# Designing a minibinder against a bacterial STAS domain

The target was a STAS domain-containing protein from Betaproteobacteria, possibly a single domain of the full protein.

Target sequence: MINFNKSQWNLSGDLTIEKIPTIIELIKKQKTDKKTIIDFSKVTSIDTSTLSLIFELQREAKKNQSHFTFKNLPKNLNSLAKLYGVEDLISSLH

Starting design, a helical minibinder of 71 residues: SRVLEEFEREAKKLGLSEDEIFDHSAKFLFFTAALVRLREESEGELSEEEIEEIGFEAAFIYLNWLASKLQ

Co-folded model of the target and the binder:
Amino acid sequence: MINFNKSQWNLSGDLTIEKIPTIIELIKKQKTDKKTIIDFSKVTSIDTSTLSLIFELQREAKKNQSHFTFKNLPKNLNSLAKLYGVEDLISSLH
Amino acid sequence: SRVLEEFEREAKKLGLSEDEIFDHSAKFLFFTAALVRLREESEGELSEEEIEEIGFEAAFIYLNWLASKLQ
Repeated sequence: MINFNKSQWNLSGDLTIEKIPTIIELIKKQKTDKKTIIDFSKVTSIDTSTLSLIFELQREAKKNQSHFTFKNLPKNLNSLAKLYGVEDLISSLH
Repeated sequence: SRVLEEFEREAKKLGLSEDEIFDHSAKFLFFTAALVRLREESEGELSEEEIEEIGFEAAFIYLNWLASKLQ
């Protein structure tokens, strides 16, 4: 799930195929500050669809001329990003 | 490592703009997640190598489908 607290967005629980479309819809409706922290510290599960969320965040950042900093990325999300060849995209978004 | 690079390279050959490729990349990754889920339900927990293999299979399926729509 996602909690919007001004310049810090807190992700929690499952970020898997069942939840990602809803999270993306919520993000598209949210007002974005110039700089926002995306905190994964309470995320308990991820799958390949979590990478789709990261792409959507990058689209929103470009559209709004803003920047996301990712914090507390789960190790398995970093591994999955490397596996699919998008690890540089994650690091460039901080 | 190179799943998404190959996807993006092939999508460029189909004539998609950078914005279209980025949008389709997000959809492609979601499609891939569905295929991983189906394989897991059939075979149980998958290795990273199997997940990467599904990524390449998904890219082939998605790109062929996309090409057919662009005729």

The binder laid its second helix across a mostly helical face of the target. At one end, Asp19 paired with the target's Lys62, and at the other, Arg37 paired with the target's Glu18 and Asp47. Between them, the binder's Phe22, Leu29, Phe30 and Ala33 formed a nonpolar strip. Helices 1 and 3 added contacts around the target's Leu83 and Tyr84.

Every structure and outcome here was computed, and none comes from an assay. A script made each variant by changing the working design, meaning the best binder up to that point, and the two were then compared.

1. Val36→Glu made the design more likely to bind, by the model. Valine at this helix 2 position had no lasting contact with the target, whereas glutamate hydrogen-bonded to the target's Thr48 and Tyr84. The longer side chain probably helped by bringing a carboxylate within reach of both hydroxyl groups. Glu36 became part of the working design.

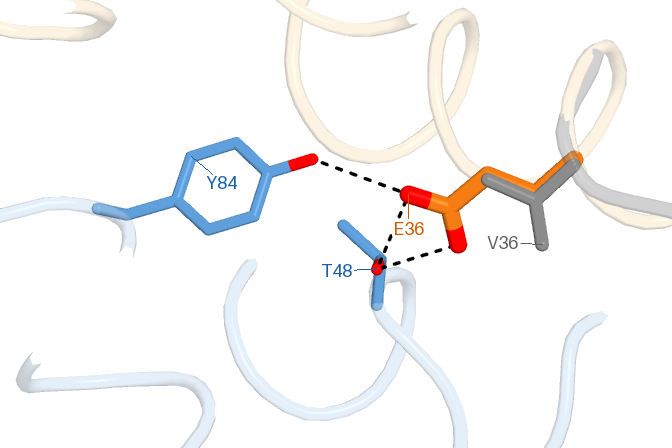
Val36→Glu beside the target's Thr48 and Tyr84, with the old side chain in gray, the new one in orange and target residues in blue. Dashes in these pictures mark polar contacts in a single prediction; only those that persist from model to model count as bonds in the text.

2. Ala26→Ser/Leu29→Gln underperformed badly in silico. In the middle of helix 2, Leu29 had nestled among the target's Thr48, Leu51, Ser52, Phe55 and Tyr84, while the backbone of Ala26 hydrogen-bonded to that same serine. The variant could not be placed reliably on the target. Burying a polar amide in a largely greasy site is a plausible cause, though neither change was tested alone.

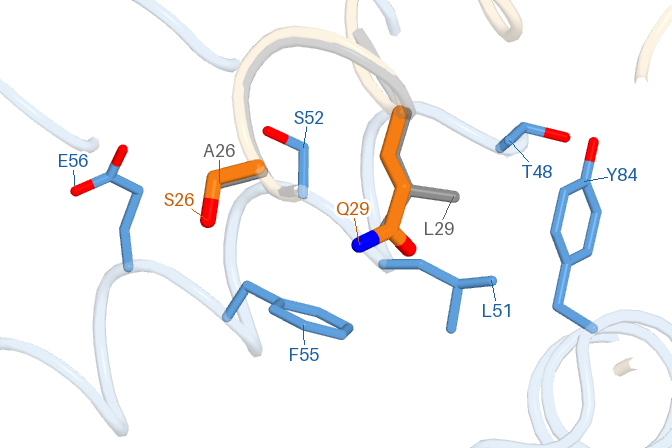
Ala26→Ser/Leu29→Gln laid onto the earlier pose, among the target's Leu51, Ser52, Phe55, Glu56 and Tyr84.

3. Phe22→Glu/Ala33→Gly was predicted to be severely damaging. Phe22 had rested against the target's Phe55, Gln58 and Arg59, and Ala33 against its Thr48 and Ser49. No dependable complex emerged for the variant. Both changes removed nonpolar surface from helix 2, and glycine also tends to loosen helices, so either could have been responsible.

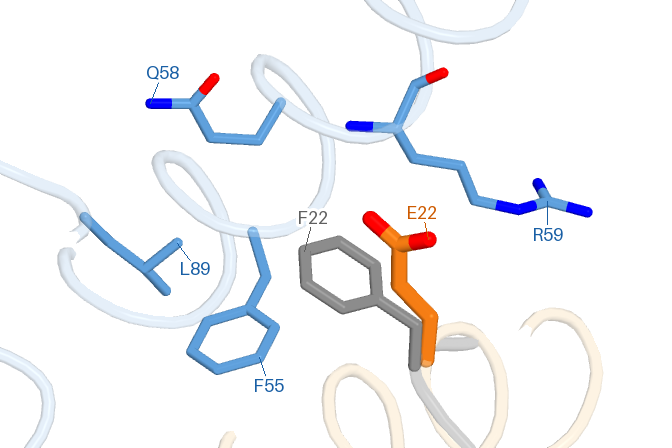
Phe22→Glu superimposed on the earlier pose, near the target's Phe55, Gln58, Arg59 and Leu89.

4. With Phe30→Glu, the design was less likely to bind, by the model. The ring had covered the target's Ile17, Pro21 and Ser49, but glutamate kept only the isoleucine contact. The binder also lost Asp19's salt bridge and Glu36's hydrogen bond to the target's Tyr84. A charged group seemed a poor match for this mostly hydrophobic patch.

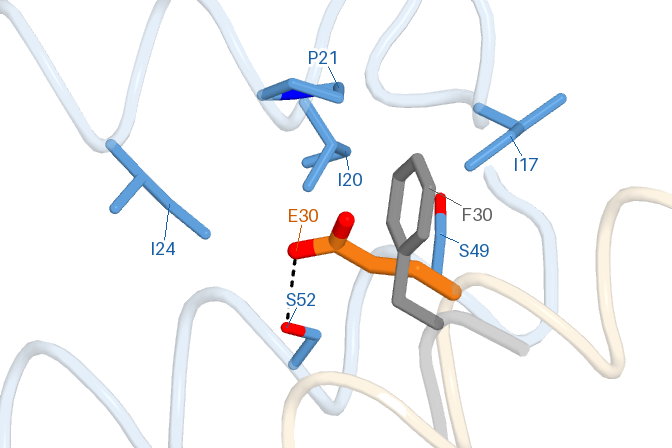
Phe30→Glu facing the target's Ile17, Ile20, Pro21 and Ser49.

5. Ala33→Lys underperformed by a wide margin in silico. Alanine's methyl group had sat close against the target's Thr48 and Ser49, and with lysine there, no trustworthy binding arrangement was found. Helix 2 probably passed too near the target at this point to admit a long, charged side chain.

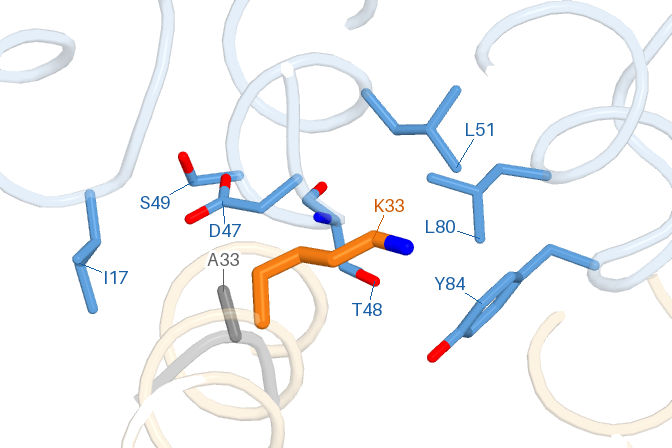
Ala33→Lys laid onto the earlier pose, by the target's Asp47, Thr48 and Ser49.

6. The pair Phe30→Tyr/Glu36→Val was predicted to be damaging. Tyrosine preserved the ring's contacts, reached the target's Ile20 and hydrogen-bonded to the backbone of its Ile17. Going back to valine, however, gave up the hydrogen bonds to the target's Thr48 and Tyr84. Given the first variant, that reversal was the likelier cause, leaving tyrosine's own effect unknown.

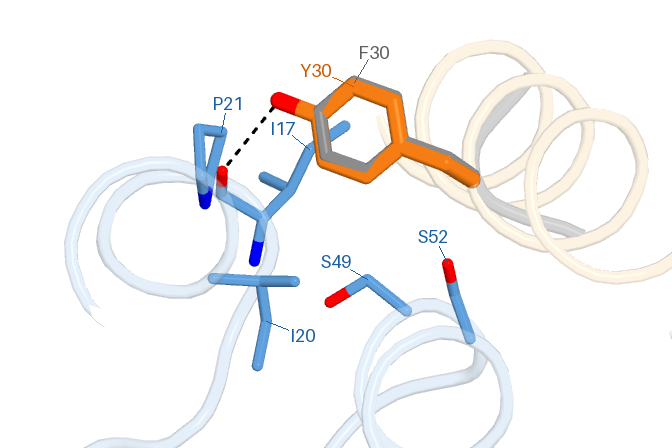
Phe30→Tyr alongside the target's Ile17, Ile20, Pro21 and Ser49.

7. Arg37→Met left the design far less likely to bind, by the model. Arginine had formed salt bridges from helix 2 to Glu18 and Asp47, both in loops of the target. Neutral methionine could supply neither, and the binder's placement became uncertain. This acidic spot appeared to need a positive partner.

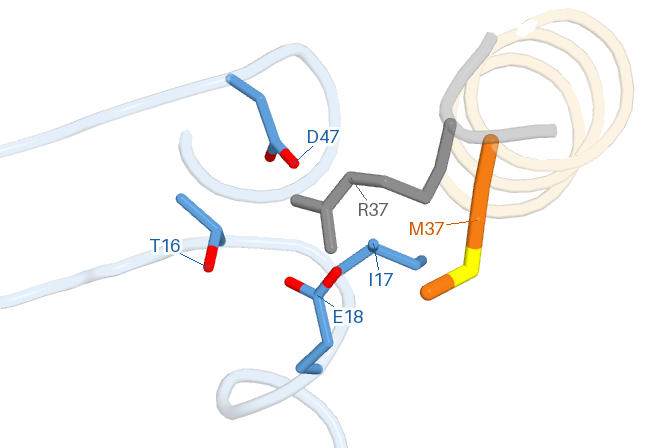
Arg37→Met near the target's Glu18 and Asp47.

8. Thr32→Phe/Ala34→Met was predicted to do heavy damage. On helix 2, Thr32 had leaned on the target's Thr48, while Ala34 only grazed its Ile17. The variant gave no credible docked structure. The added bulk may have crowded the interface or the binder's own fold, but the two changes could not be separated.

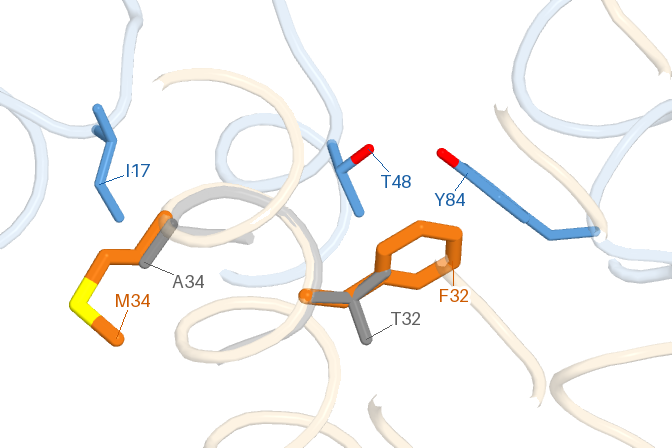
Thr32→Phe/Ala34→Met with the target's Ile17, Thr48 and Tyr84.

9. In silico, Ile51→Ala greatly underperformed the working design. Isoleucine had reached from helix 3 to press against the target's Leu83, which alanine hardly brushed. The lost hydrophobic contact probably mattered, though it may not explain so large a drop by itself.

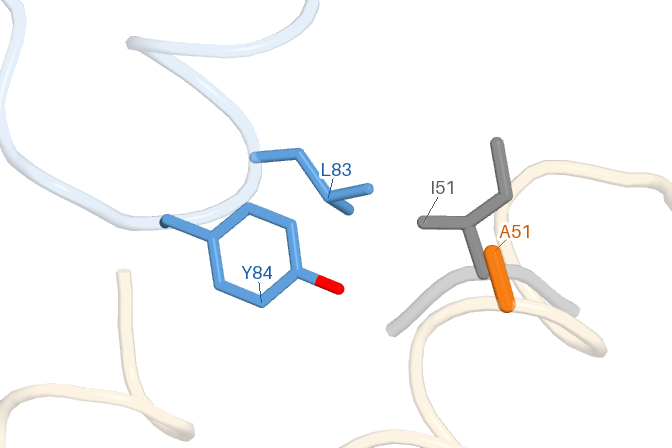
Ile51→Ala opposite the target's Leu83 and Tyr84.

10. After Glu36→Val/Arg37→Val, binding was much less likely, by the model. These neighbors had provided hydrogen bonds to the target's Thr48 and Tyr84 and salt bridges to its Glu18 and Asp47. Valine side chains can form neither, and no reliable complex was predicted. The result agreed with the separate variants at each position.

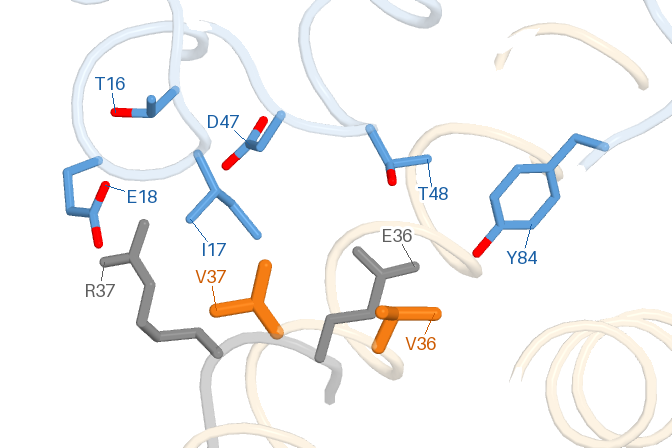
Glu36→Val/Arg37→Val beside the target's Glu18, Asp47, Thr48 and Tyr84.

11. Thr32→Ile/Arg37→Lys underperformed in silico. Isoleucine kept threonine's contact with the target's Thr48 and added one with its Tyr84. Lysine still paired with the target's Glu18 but no longer with its Asp47. Arginine's broad guanidinium group may be better at spanning both acids, although a cost from isoleucine could not be excluded.

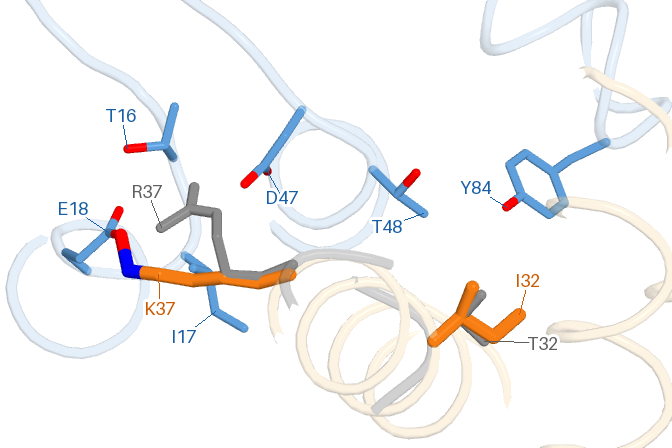
Thr32→Ile/Arg37→Lys with the target's Glu18, Asp47, Thr48 and Tyr84.

12. The single change Asp19→Ser was predicted to be highly damaging. Near the start of helix 2, aspartate had made a salt bridge with the target's Lys62, while the neutral serine found no consistent partner. Charge pairing likely helped hold down this end of the helix.

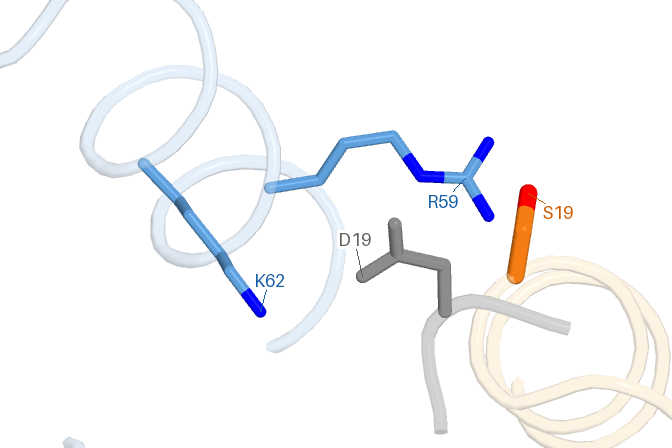
Asp19→Ser near the target's Arg59 and Lys62.

13. Leu4→Ile/Glu48→Asp outperformed the working design in silico. On helix 1, Leu4 had touched the target's Phe55, Tyr84 and Val86. Isoleucine lay along the target's Tyr84, Gly85 and Val86, with a hydrogen bond between its backbone and the tyrosine's. On helix 3, aspartate settled against the target's Leu83, which glutamate had only skimmed, and the binder's Ile51 and Glu52 gained contacts nearby. A closer fit along this edge may explain the gain, and both changes were carried forward.

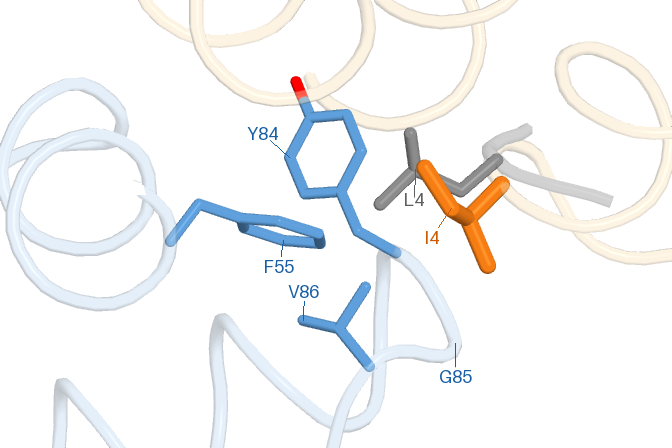
Leu4→Ile among the target's Phe55, Tyr84, Gly85 and Val86.

14. By the model, Val3→Phe/Phe30→Met was far less likely to bind. On helix 1, phenylalanine contacted the target's Tyr84 as valine had, but neighboring Ile4 lost its backbone hydrogen bond and Arg2 lost a salt bridge to the target's Glu87. Methionine gave up the target's Ile17 and picked up its Ser52. Either a displaced helix 1 or poorer coverage of the hydrophobic patch could have been the cause.

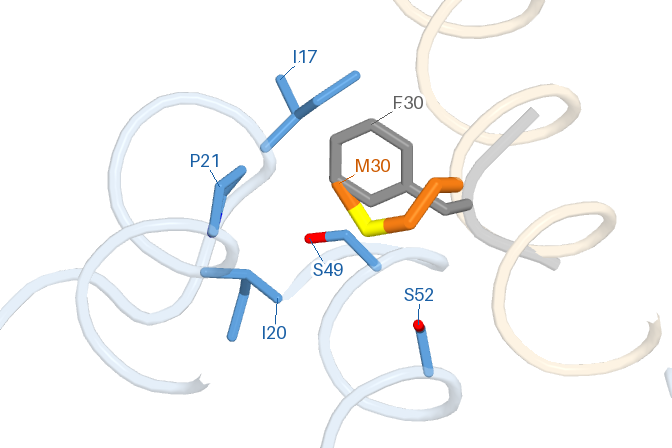
Phe30→Met facing the target's Ile17, Ile20, Pro21, Ser49 and Ser52.

15. Phe30→Trp/Thr32→Tyr underperformed sharply in silico. Phe30 had occupied the patch around the target's Ile17 and Ile20, and Thr32 had met its Thr48 and Tyr84. With both enlarged, the binder had no convincing position on the target. As in variant 8, an aromatic ring at binder position 32 may have been too bulky, but again it came with another change.

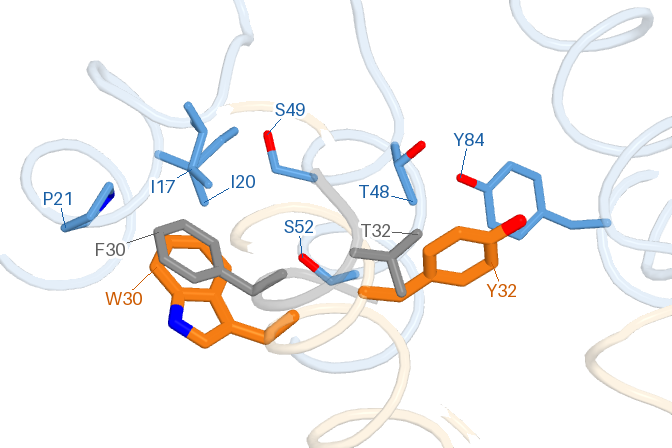
Phe30→Trp/Thr32→Tyr by the target's Ile17, Ile20, Thr48 and Tyr84.

16. For Ala33→Leu/Glu52→Asp, the predicted damage was large. Ala33 had fitted against the target's Thr48 and Ser49, and Glu52 on helix 3 against its Leu83. The new complex was too uncertain to read contacts from. Crowding at binder position 33 would fit the lysine result, though aspartate may have contributed.

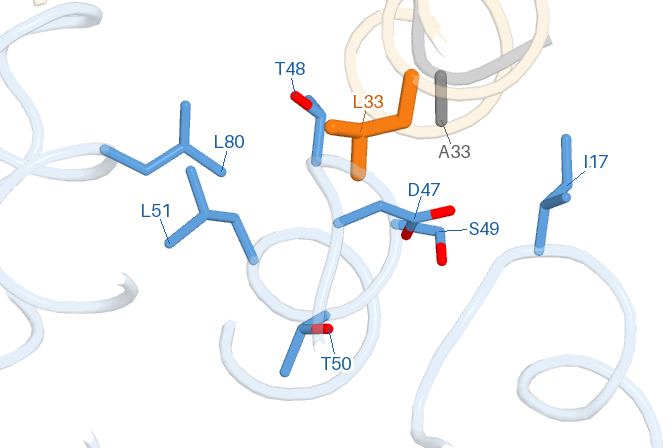
Ala33→Leu superimposed on the earlier pose, near the target's Ile17, Thr48 and Ser49.

17. Phe22→Trp/Phe30→Leu was predicted to be advantageous. Tryptophan retained the contacts with the target's Phe55, Gln58, Arg59 and Leu89 and extended to its Lys62. Leucine held on to the target's Ile17, Ile20 and Ser49 while trading Pro21 for Ser52. The binder's Glu18 and Asp19 gained salt bridges to the target's Lys62 and Arg59, respectively. Its Ser1 gained a backbone hydrogen bond, while Ile4 lost one and Arg2 lost its contacts. A broader ring and better charge pairing may have helped, but neither change was isolated. Both were kept.

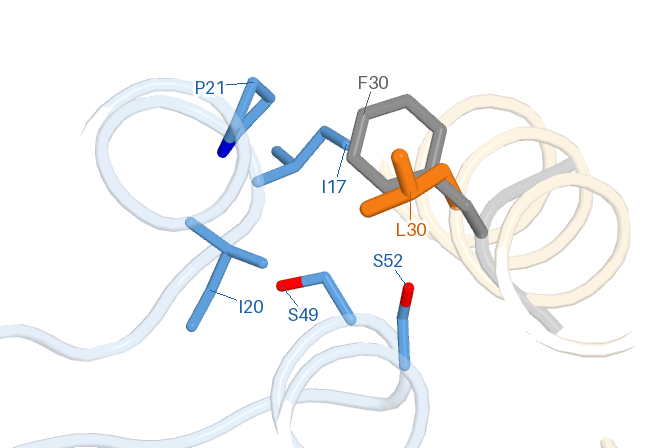
Phe30→Leu beside the target's Ile17, Ile20, Pro21, Ser49 and Ser52.

The best design overall combined Leu4→Ile/Phe22→Trp/Phe30→Leu/Val36→Glu/Glu48→Asp. It far outperformed the starting design in silico, and its interface was predicted with confidence.

Final sequence: SRVIEEFEREAKKLGLSEDEIWDHSAKFLLFTAALERLREESEGELSDEEIEEIGFEAAFIYLNWLASKLQ

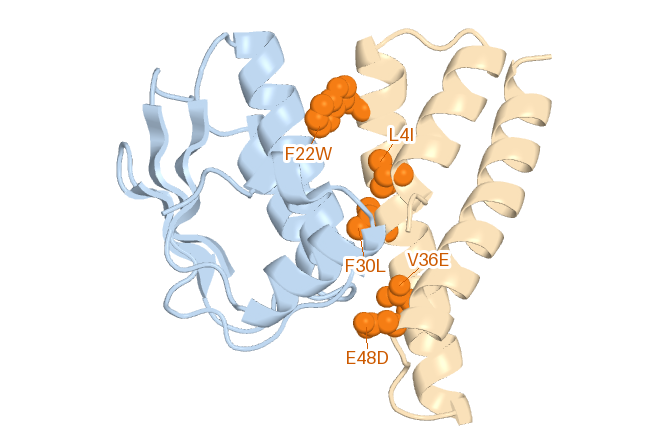
The final complex, with the target in pale blue, the binder in pale orange and the side chains that differ from the start as orange spheres.

Against this target, the predictions favored a binder whose second helix had a nonpolar middle and complementary charges at its ends. The middle called for an aromatic residue at position 22 and a leucine at 29 around the target's Phe55, a hydrophobic residue such as leucine or phenylalanine at 30 reaching the target's Ile17, and a small alanine at 33. Toward the ends, the favored residues were Asp19 near the target's Arg59 and Lys62, Glu36 for the hydroxyls of the target's Thr48 and Tyr84, and Arg37 for the target's Glu18 and Asp47. From the flanking helices, Ile51 and the jointly introduced Ile4 and Asp48 gave support around the target's Leu83 and Tyr84.

The predictions argued against neutralizing binder position 19 or 37, putting a charge at 30 or 33, and trimming 51 to alanine. A polar residue at 29 and an aromatic ring at 32 also looked unfavorable, although that evidence came only from paired changes.